Interviewer: What is the target?

Designer: A bacterial Imm33-like domain-containing protein, possibly just one domain of it.

Interviewer: The binder is a nanobody, and both chains are numbered sequentially.

The target reads: MQDQQRAVCLQVGAPNVGCNLHQKVGISRNVKEGLRPLNGLRIQPEGDTTGWYIWAGEVFFEASDFFVPLHVVHLADWAPLVIPYLGLPPGWRFLLTEHYEDVWEDRELLKQVEKDLFRSVR

The starting nanobody reads: QVQLVESGGGSVQAGGSLRLSCAASGRTSGALAMAWFRQAPGKERENVAVIFLYSGKTYYAESVKGRFTISRDNAKNTVYLQMNSLKPEDTAVYYCAAIYYPFVRYDSPDGYDYWGQGTQVTVSS

The predicted pose of the binder on its target:
């Protein structure tokens, strides 16, 4: 991936584990609508997923199709703002706008593989 | 990583009012929704009110609509429950809870990742 991903990982003290362009993220359609803030979290990858789940603003908790699969190579068309953060390993989150950045480790995400709800996109 | 602390419980006569507060501390920036639940002796914990933190949208249990109001103060990371026109059947331990991860049901305790220790509300007739 780009030098931006290396720079973000270095800044927050995380290893850069990369993000394969031909694998998938789970992403909500409201990201493409320009809603803010952009949320991201990374769980352990399974199959052809990166483990990234990305959404904007409010999560509609009852919609089974809230997250849709998207190959990483197309992510710049939806949310260019998130690209620098995609190298962060499983267990990391971000919250972004054009004028705000918060990036943190959340080790509870490493247990999320046990929750069937995160598998709905796969 | 997040602590929730309720306050404002107590005893009141029917028809009275109480205001509950829930202060969040620790890593608070990832919260998606906050809610109040209550549990009367011998009963299951039930949802009372929910606020979605980005939209400000609110939901209420039918038994409290028009009497209870959930609100927030972003500057203090605090959520409130204003309880008016209290009835003896509102007697319960009230819990604050928060959702930090997607794909959960907001009206079920199972969807809530962090809980306070609870505050007693007692309404006498």
């Amino acid at each position: 991936m780009q030098d931006q991903q290396r720079a973000v990982c270095l800044q927050v003290g995380a290893p850069n584990v990369g993000c394969n362009l031909h694998q998938k993220v789970g992403i909500s359609r409201n990201v493409k609508e320009g809603l803010r803030p952009l949320n991201g979290l990374r769980i352990q990858p399974e199959g052809d997923t990166t483990g990234w789940y990305i959404w904007a603003g409010e999560v509609f908790f009852e919609a089974s199709d809230f997250f849709v699969p998207l190959h990483v190579v197309h992510l710049a068309d939806w949310a260019p703002l998130v690209i620098p953060y995609l190298g962060l390993p499983p267990g990391w989150r971000f919250l972004l706008t054009e004028h705000y950045e918060d990036v943190w480790e959340d080790r509870e995400l490493l247990k999320q593989v046990e929750k069937d709800l995160f598998r709905s996109v796969r | 990583q997040v602590q929730l602390v309720e306050s404002g419980g107590g005893s009141v006569q029917a028809g009275g009012s109480l205001r509950l507060s829930c202060a969040a501390s620790g890593r608070t920036s990832g919260a998606l929704a906050m809610a109040w639940f209550r549990q009367a002796p011998g009963k299951e914990r039930e949802n009372v009110a929910v606020i979605f933190l980005y939209s400000g949208k609110t939901y209420y249990a039918e038994s409290v609509k028009g009497r209870f109001t959930i609100s927030r103060d972003n500057a203090k990371n605090t959520v409130y429950l204003q309880m008016n026109s209290l009835k003896p059947e509102d007697t319960a331990v009230y819990y604050c809870a928060a959702i930090y991860y997607p794909f959960v049901r907001y009206d079920s305790p199972d969807g809530y990742d962090y809980w306070g220790q609870g505050t007693q509300v007692t309404v006498s007739s």

Where is the site?

Designer: It spans target strands carrying W55, R93, D102 and W104, loops carrying E58, F61 and D106, and helical residues including L109 and L117. Every structure is computed, and every verdict on binding comes from prediction, not measurement.

Interviewer: The first step mutates the binder with G30S in CDR1 and Y100R in CDR3. What do those residues touch?

Designer: G30 grazes target R93 and W104, and Y100 makes a backbone hydrogen bond to R93. The pair is predicted to destabilize the complex greatly, leaving no reliable pose. Arginine may repel R93, but the mutations cannot be separated.

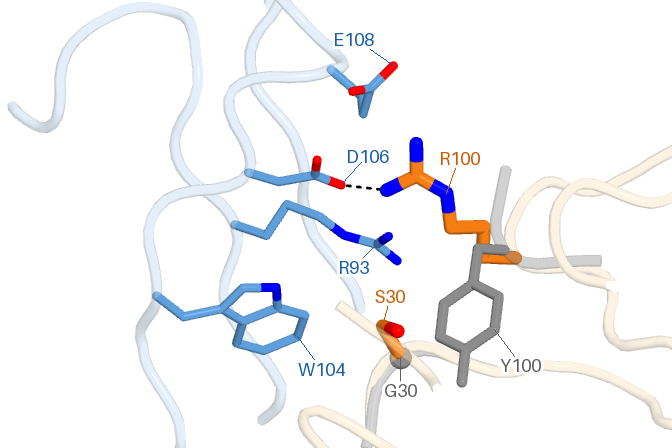
Binder Y100R and G30S near target R93, W104, D106 and E108, with old side chains gray, new ones orange and target residues blue. The close-ups each come from a single predicted structure, whose polar contacts are dashed; a bond that most other predictions lack is treated as absent in the text.

Interviewer: And Y100T alone, at that backbone bond to target R93?

Designer: It scores below the start. The bond survives, but binder Y101 loses packing on target D106, and binder P102 on target L41. The ring may support its neighbors.

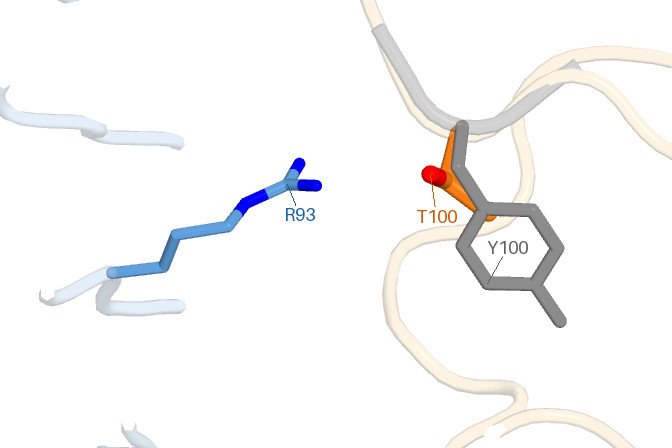
Binder Y100T beside target R93.

Interviewer: What about Y54Q in CDR2 with Y101A in CDR3?

Designer: Y54 rests on target P37 and G57; Y101 hydrogen-bonds to target D106 and packs against it and L109. The variant scores far below the start, with no dependable pose. Losing two rings probably removes too much contact surface.

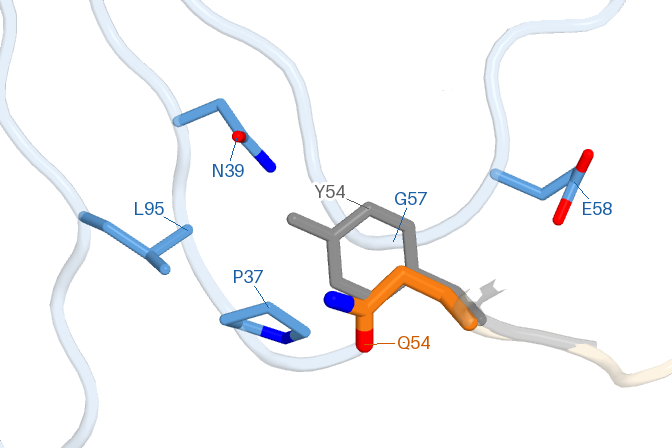
Binder Y54Q, overlaid on the earlier pose, near target P37, N39, G57 and E58.

Interviewer: Next, S55W in CDR2 and Y106K in CDR3?

Designer: S55 hydrogen-bonds to target E58 through backbone and side chain, while Y106 only brushes target E62. The prediction is a heavily destabilized complex whose pose is uncertain. Tryptophan lacks serine's hydroxyl and may be too bulky there.

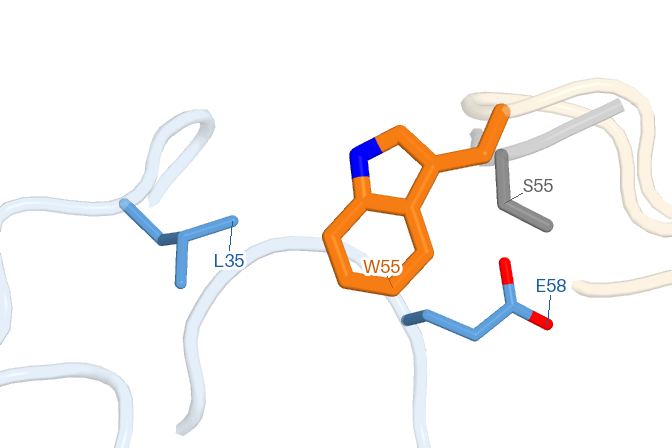
Binder S55W, overlaid on the earlier pose, near target L35 and E58.

Interviewer: Suppose Y106K comes with F52L instead?

Designer: F52, in CDR2, lies against target E58 and F61, and Y106 skims E62. This pair is predicted to stabilize the complex and becomes the current lead. L52 keeps both contacts, and K106 forms a salt bridge with target E62, though binder F103 loses packing on target L117 and F118. The charge pairing plausibly helps, and S55W now looks like the previous step's problem.

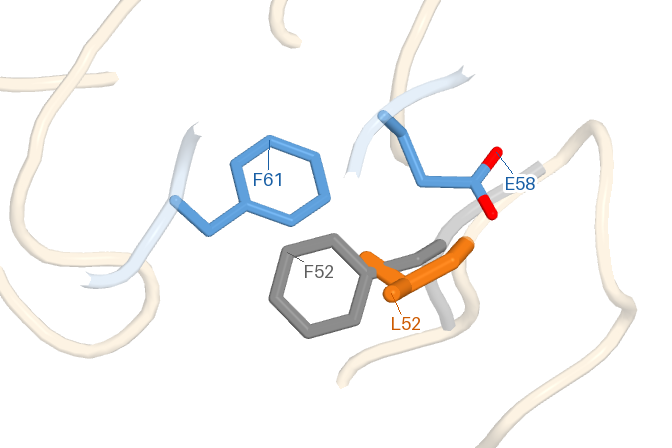
Binder F52L beside target E58 and F61.

Interviewer: What does L53Q do in CDR2?

Designer: L53 hardly reaches target E58. Glutamine scores above the current lead and is carried forward. It makes just as little contact, so the interface doesn't explain the gain.

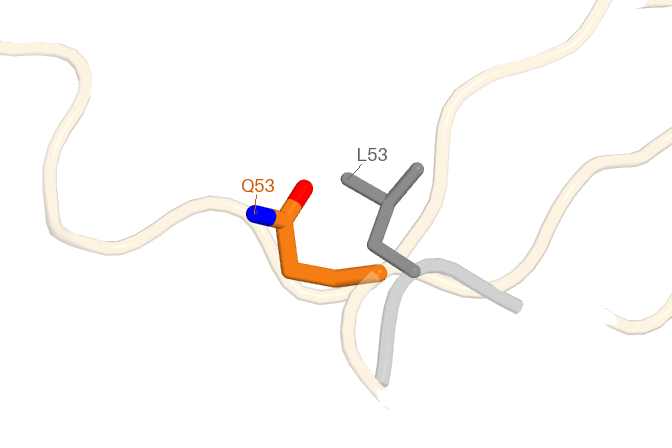
Binder L53Q, with no target residue close enough to draw.

Interviewer: Then S29L in CDR1 with Y54R?

Designer: S29 hydrogen-bonds to target D102. Y54 now packs on target P37, G57 and E58, hydrogen-bonds to N39 and makes a backbone bond to E58. The variant falls far below the current lead, and its placement is unreliable. Leucine cannot replace serine's bond, and arginine may fit the ring's spot poorly.

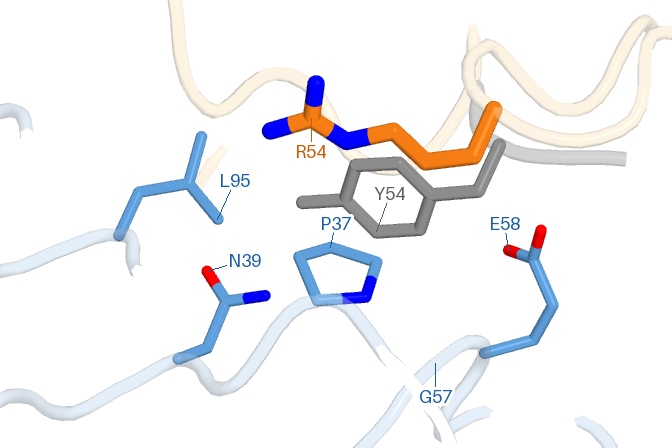
Binder Y54R, overlaid on the earlier pose, near target P37, N39, G57 and E58.

Interviewer: How does Y100T fare on this background?

Designer: Y100 still has its backbone bond to target R93. Threonine is predicted to destabilize the complex severely. That bond persists, but binder Y101 trades target D106 for L41, and binder Y54 loses its bond to target N39. Again, the ring seems to position other residues.

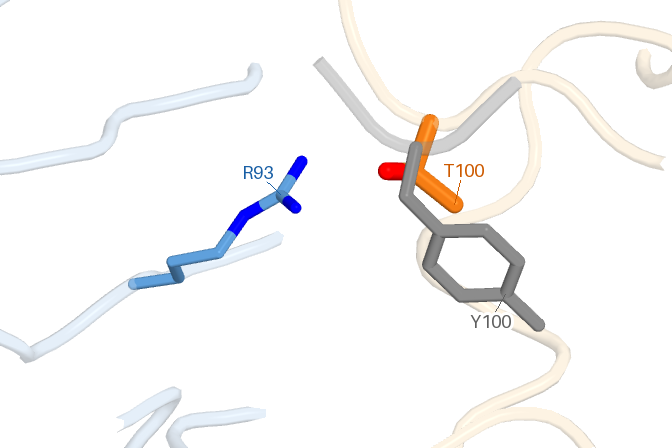
Binder Y100T next to target R93.

Interviewer: And Y101S with F103L, both in CDR3?

Designer: Y101 holds target D106 and L109, while F103 lightly touches target V59, F60, K115 and L117. Together they score far below the current lead, without a trustworthy pose. Y101 has more to lose, so I suspect that change.

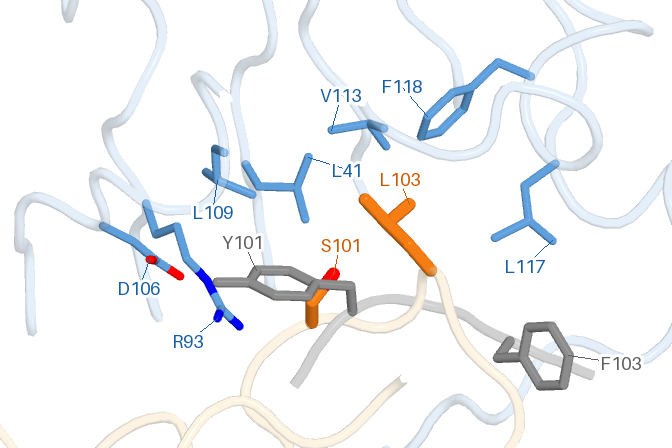
Binder Y101S and F103L near target D106, L109, L117 and F118.

Interviewer: What if Y101S is paired with G30P?

Designer: Y101 has those same partners, and G30 sits at the edge of target R93 and W104. A large destabilization is predicted, and no convincing pose emerges. Besides the missing ring, proline might strain CDR1.

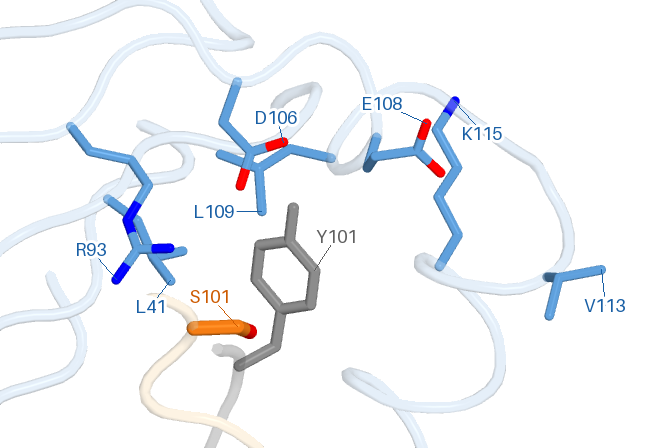
Binder Y101S near target D106, E108, L109 and K115.

Interviewer: How about L32I in CDR1 with Y54F?

Designer: L32 leans on target W55, and Y54's bonds include the one to target N39. This scores far below the current lead. I32 contacts target F60 instead, F54 loses the N39 bond, and binder D113 loses its salt bridge with target K115. Either the branching or the missing hydroxyl could be responsible.

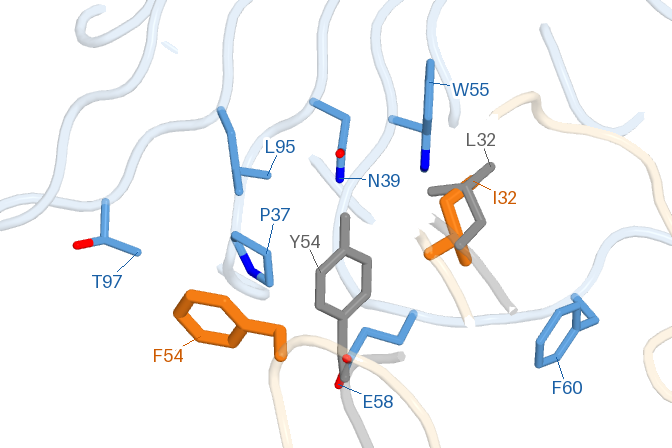
Binder Y54F and L32I near target P37, N39, W55, E58 and F60.

Interviewer: Now R27N in CDR1 and Y59F in CDR2?

Designer: R27 forms a salt bridge with target D102 and lies on W104; Y59 just skims target F61. They are predicted to destabilize the complex sharply. The pose changes, and neither new residue keeps a stable contact. Losing the positive charge is the likelier cause.

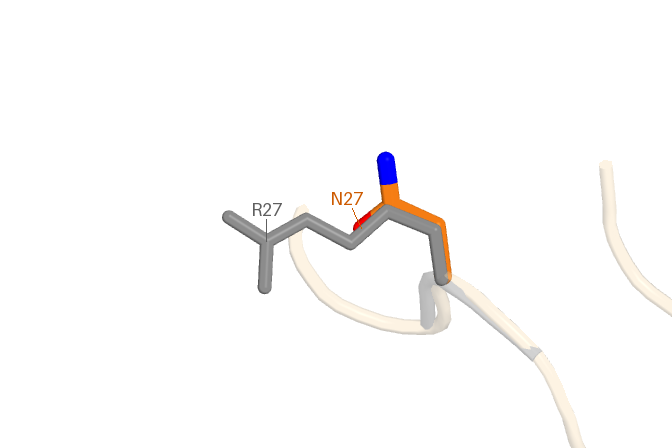
Binder R27N, with the designs overlaid and no target residue close enough to draw.

Interviewer: What happens with L52F and Y54W?

Designer: L52 contacts target E58, F60 and F61, and Y54 occupies the patch around target P37 and N39. The result scores below the current lead. F52 retains only E58. W54 keeps P37 and E58 and reaches target L95 and T97, but loses N39 and G57. The added bulk apparently doesn't repay those losses.

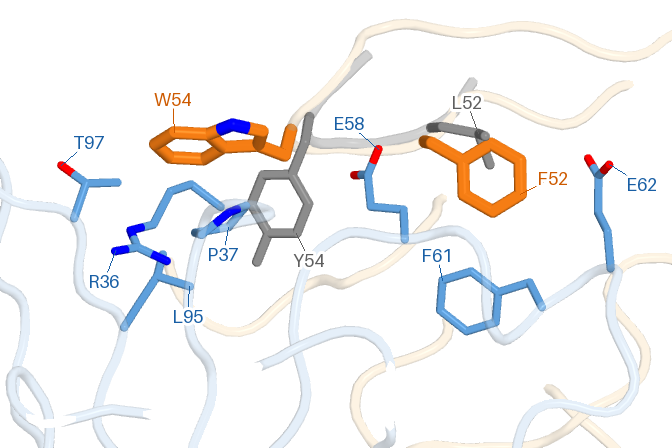
Binder Y54W and L52F near target P37, E58, F61, L95 and T97.

Interviewer: And Y54H by itself?

Designer: Y54 starts against target P37, N39, G57 and E58. With histidine, the design scores far below the current lead. The binder sits differently, putting H54 by target D102 and W104. The smaller, more polar ring probably cannot hold the original patch.

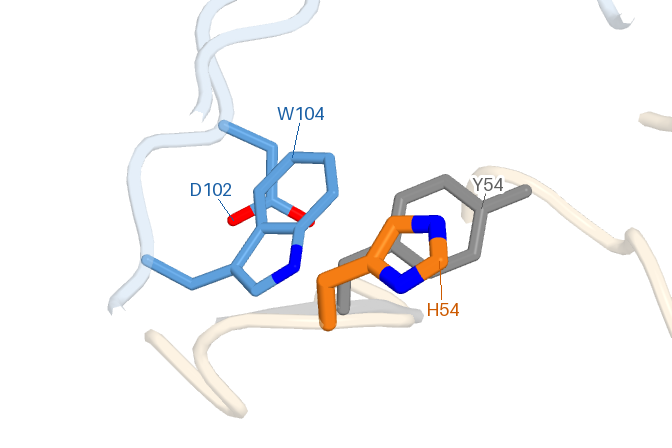
Binder Y54H, with the designs overlaid, near target D102 and W104.

Interviewer: What about R27K with V104S in CDR3?

Designer: R27 engages target D102 and W104, and binder V104 rests on target L117. The pair is predicted to stabilize the complex, making it the current lead. K27 preserves both contacts. S104 keeps L117 and adds backbone and side-chain hydrogen bonds to target D116, while binder G30 gains a backbone bond to target R93. Serine's hydroxyl suits an aspartate, though neither mutation is isolated.

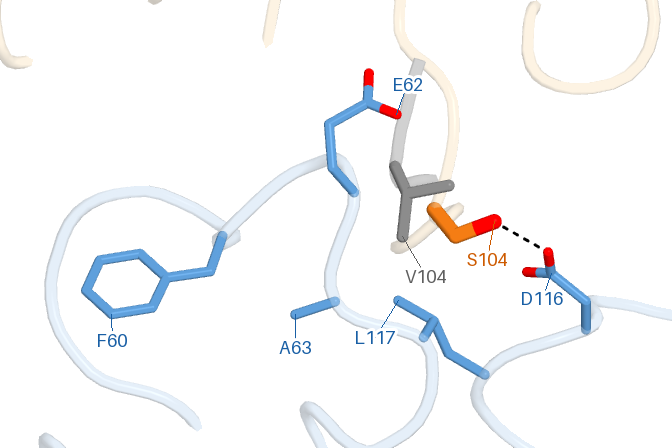
Binder V104S near target D116 and L117.

Interviewer: And Y101S alone?

Designer: Y101 now hydrogen-bonds to target D106 and packs on D106, E108, L109 and K115. The mutation is predicted to destabilize the complex greatly. S101 holds no lasting contact, and binder G30 loses its bond to target R93. Serine is presumably too short to reach.

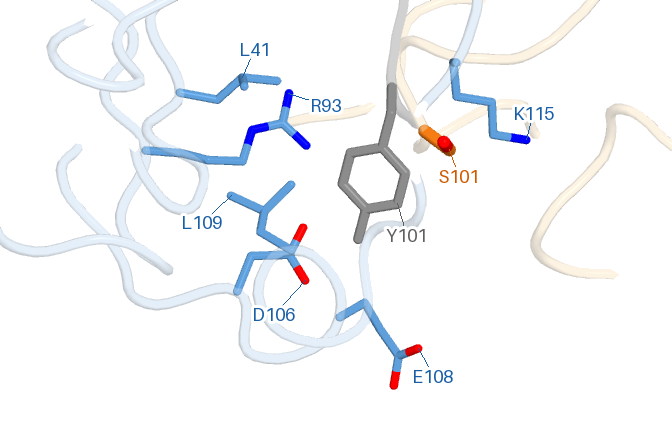
Binder Y101S beside target D106, E108, L109 and K115.

Interviewer: Which design comes out best?

Designer: The one carrying R27K, F52L, L53Q, V104S and Y106K. It scores far above the start, with a confidently predicted interface.

Its sequence is: QVQLVESGGGSVQAGGSLRLSCAASGKTSGALAMAWFRQAPGKERENVAVILQYSGKTYYAESVKGRFTISRDNAKNTVYLQMNSLKPEDTAVYYCAAIYYPFSRKDSPDGYDYWGQGTQVTVSS

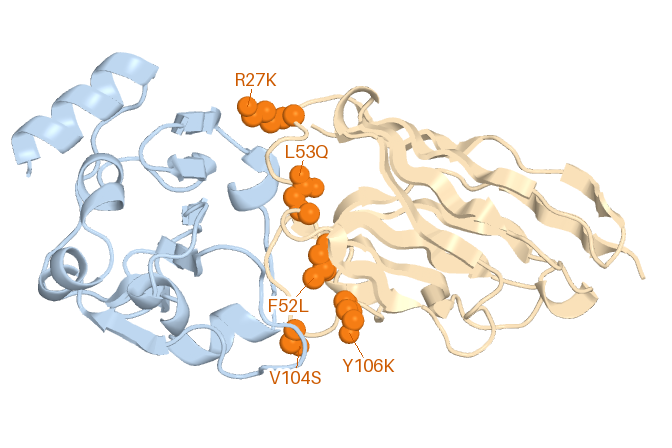
The final complex, target pale blue and binder pale orange, with mutated side chains as orange spheres.

Interviewer: So what does this target want from a binder?

Designer: The predictions favor three tyrosines: Y54 against target P37 and N39, Y101 against target D106 and L109, and Y100, apparently as support. They favor positive side chains at binder 27 and 106, facing target D102 and E62, and small hydroxyls at binder 29, 55 and 104, facing target D102, E58 and D116. For packing, binder L32 meets target W55, binder L52 and I99 meet target F61, and binder P102 sits among target W55, V59, F67 and F118. Glutamine is preferred to leucine at binder 53, for unclear reasons.

The clearest thing to avoid is replacing those tyrosines. Evidence from paired mutations also argues against bulk at binder 29 or 55 and against removing the charge at binder 27.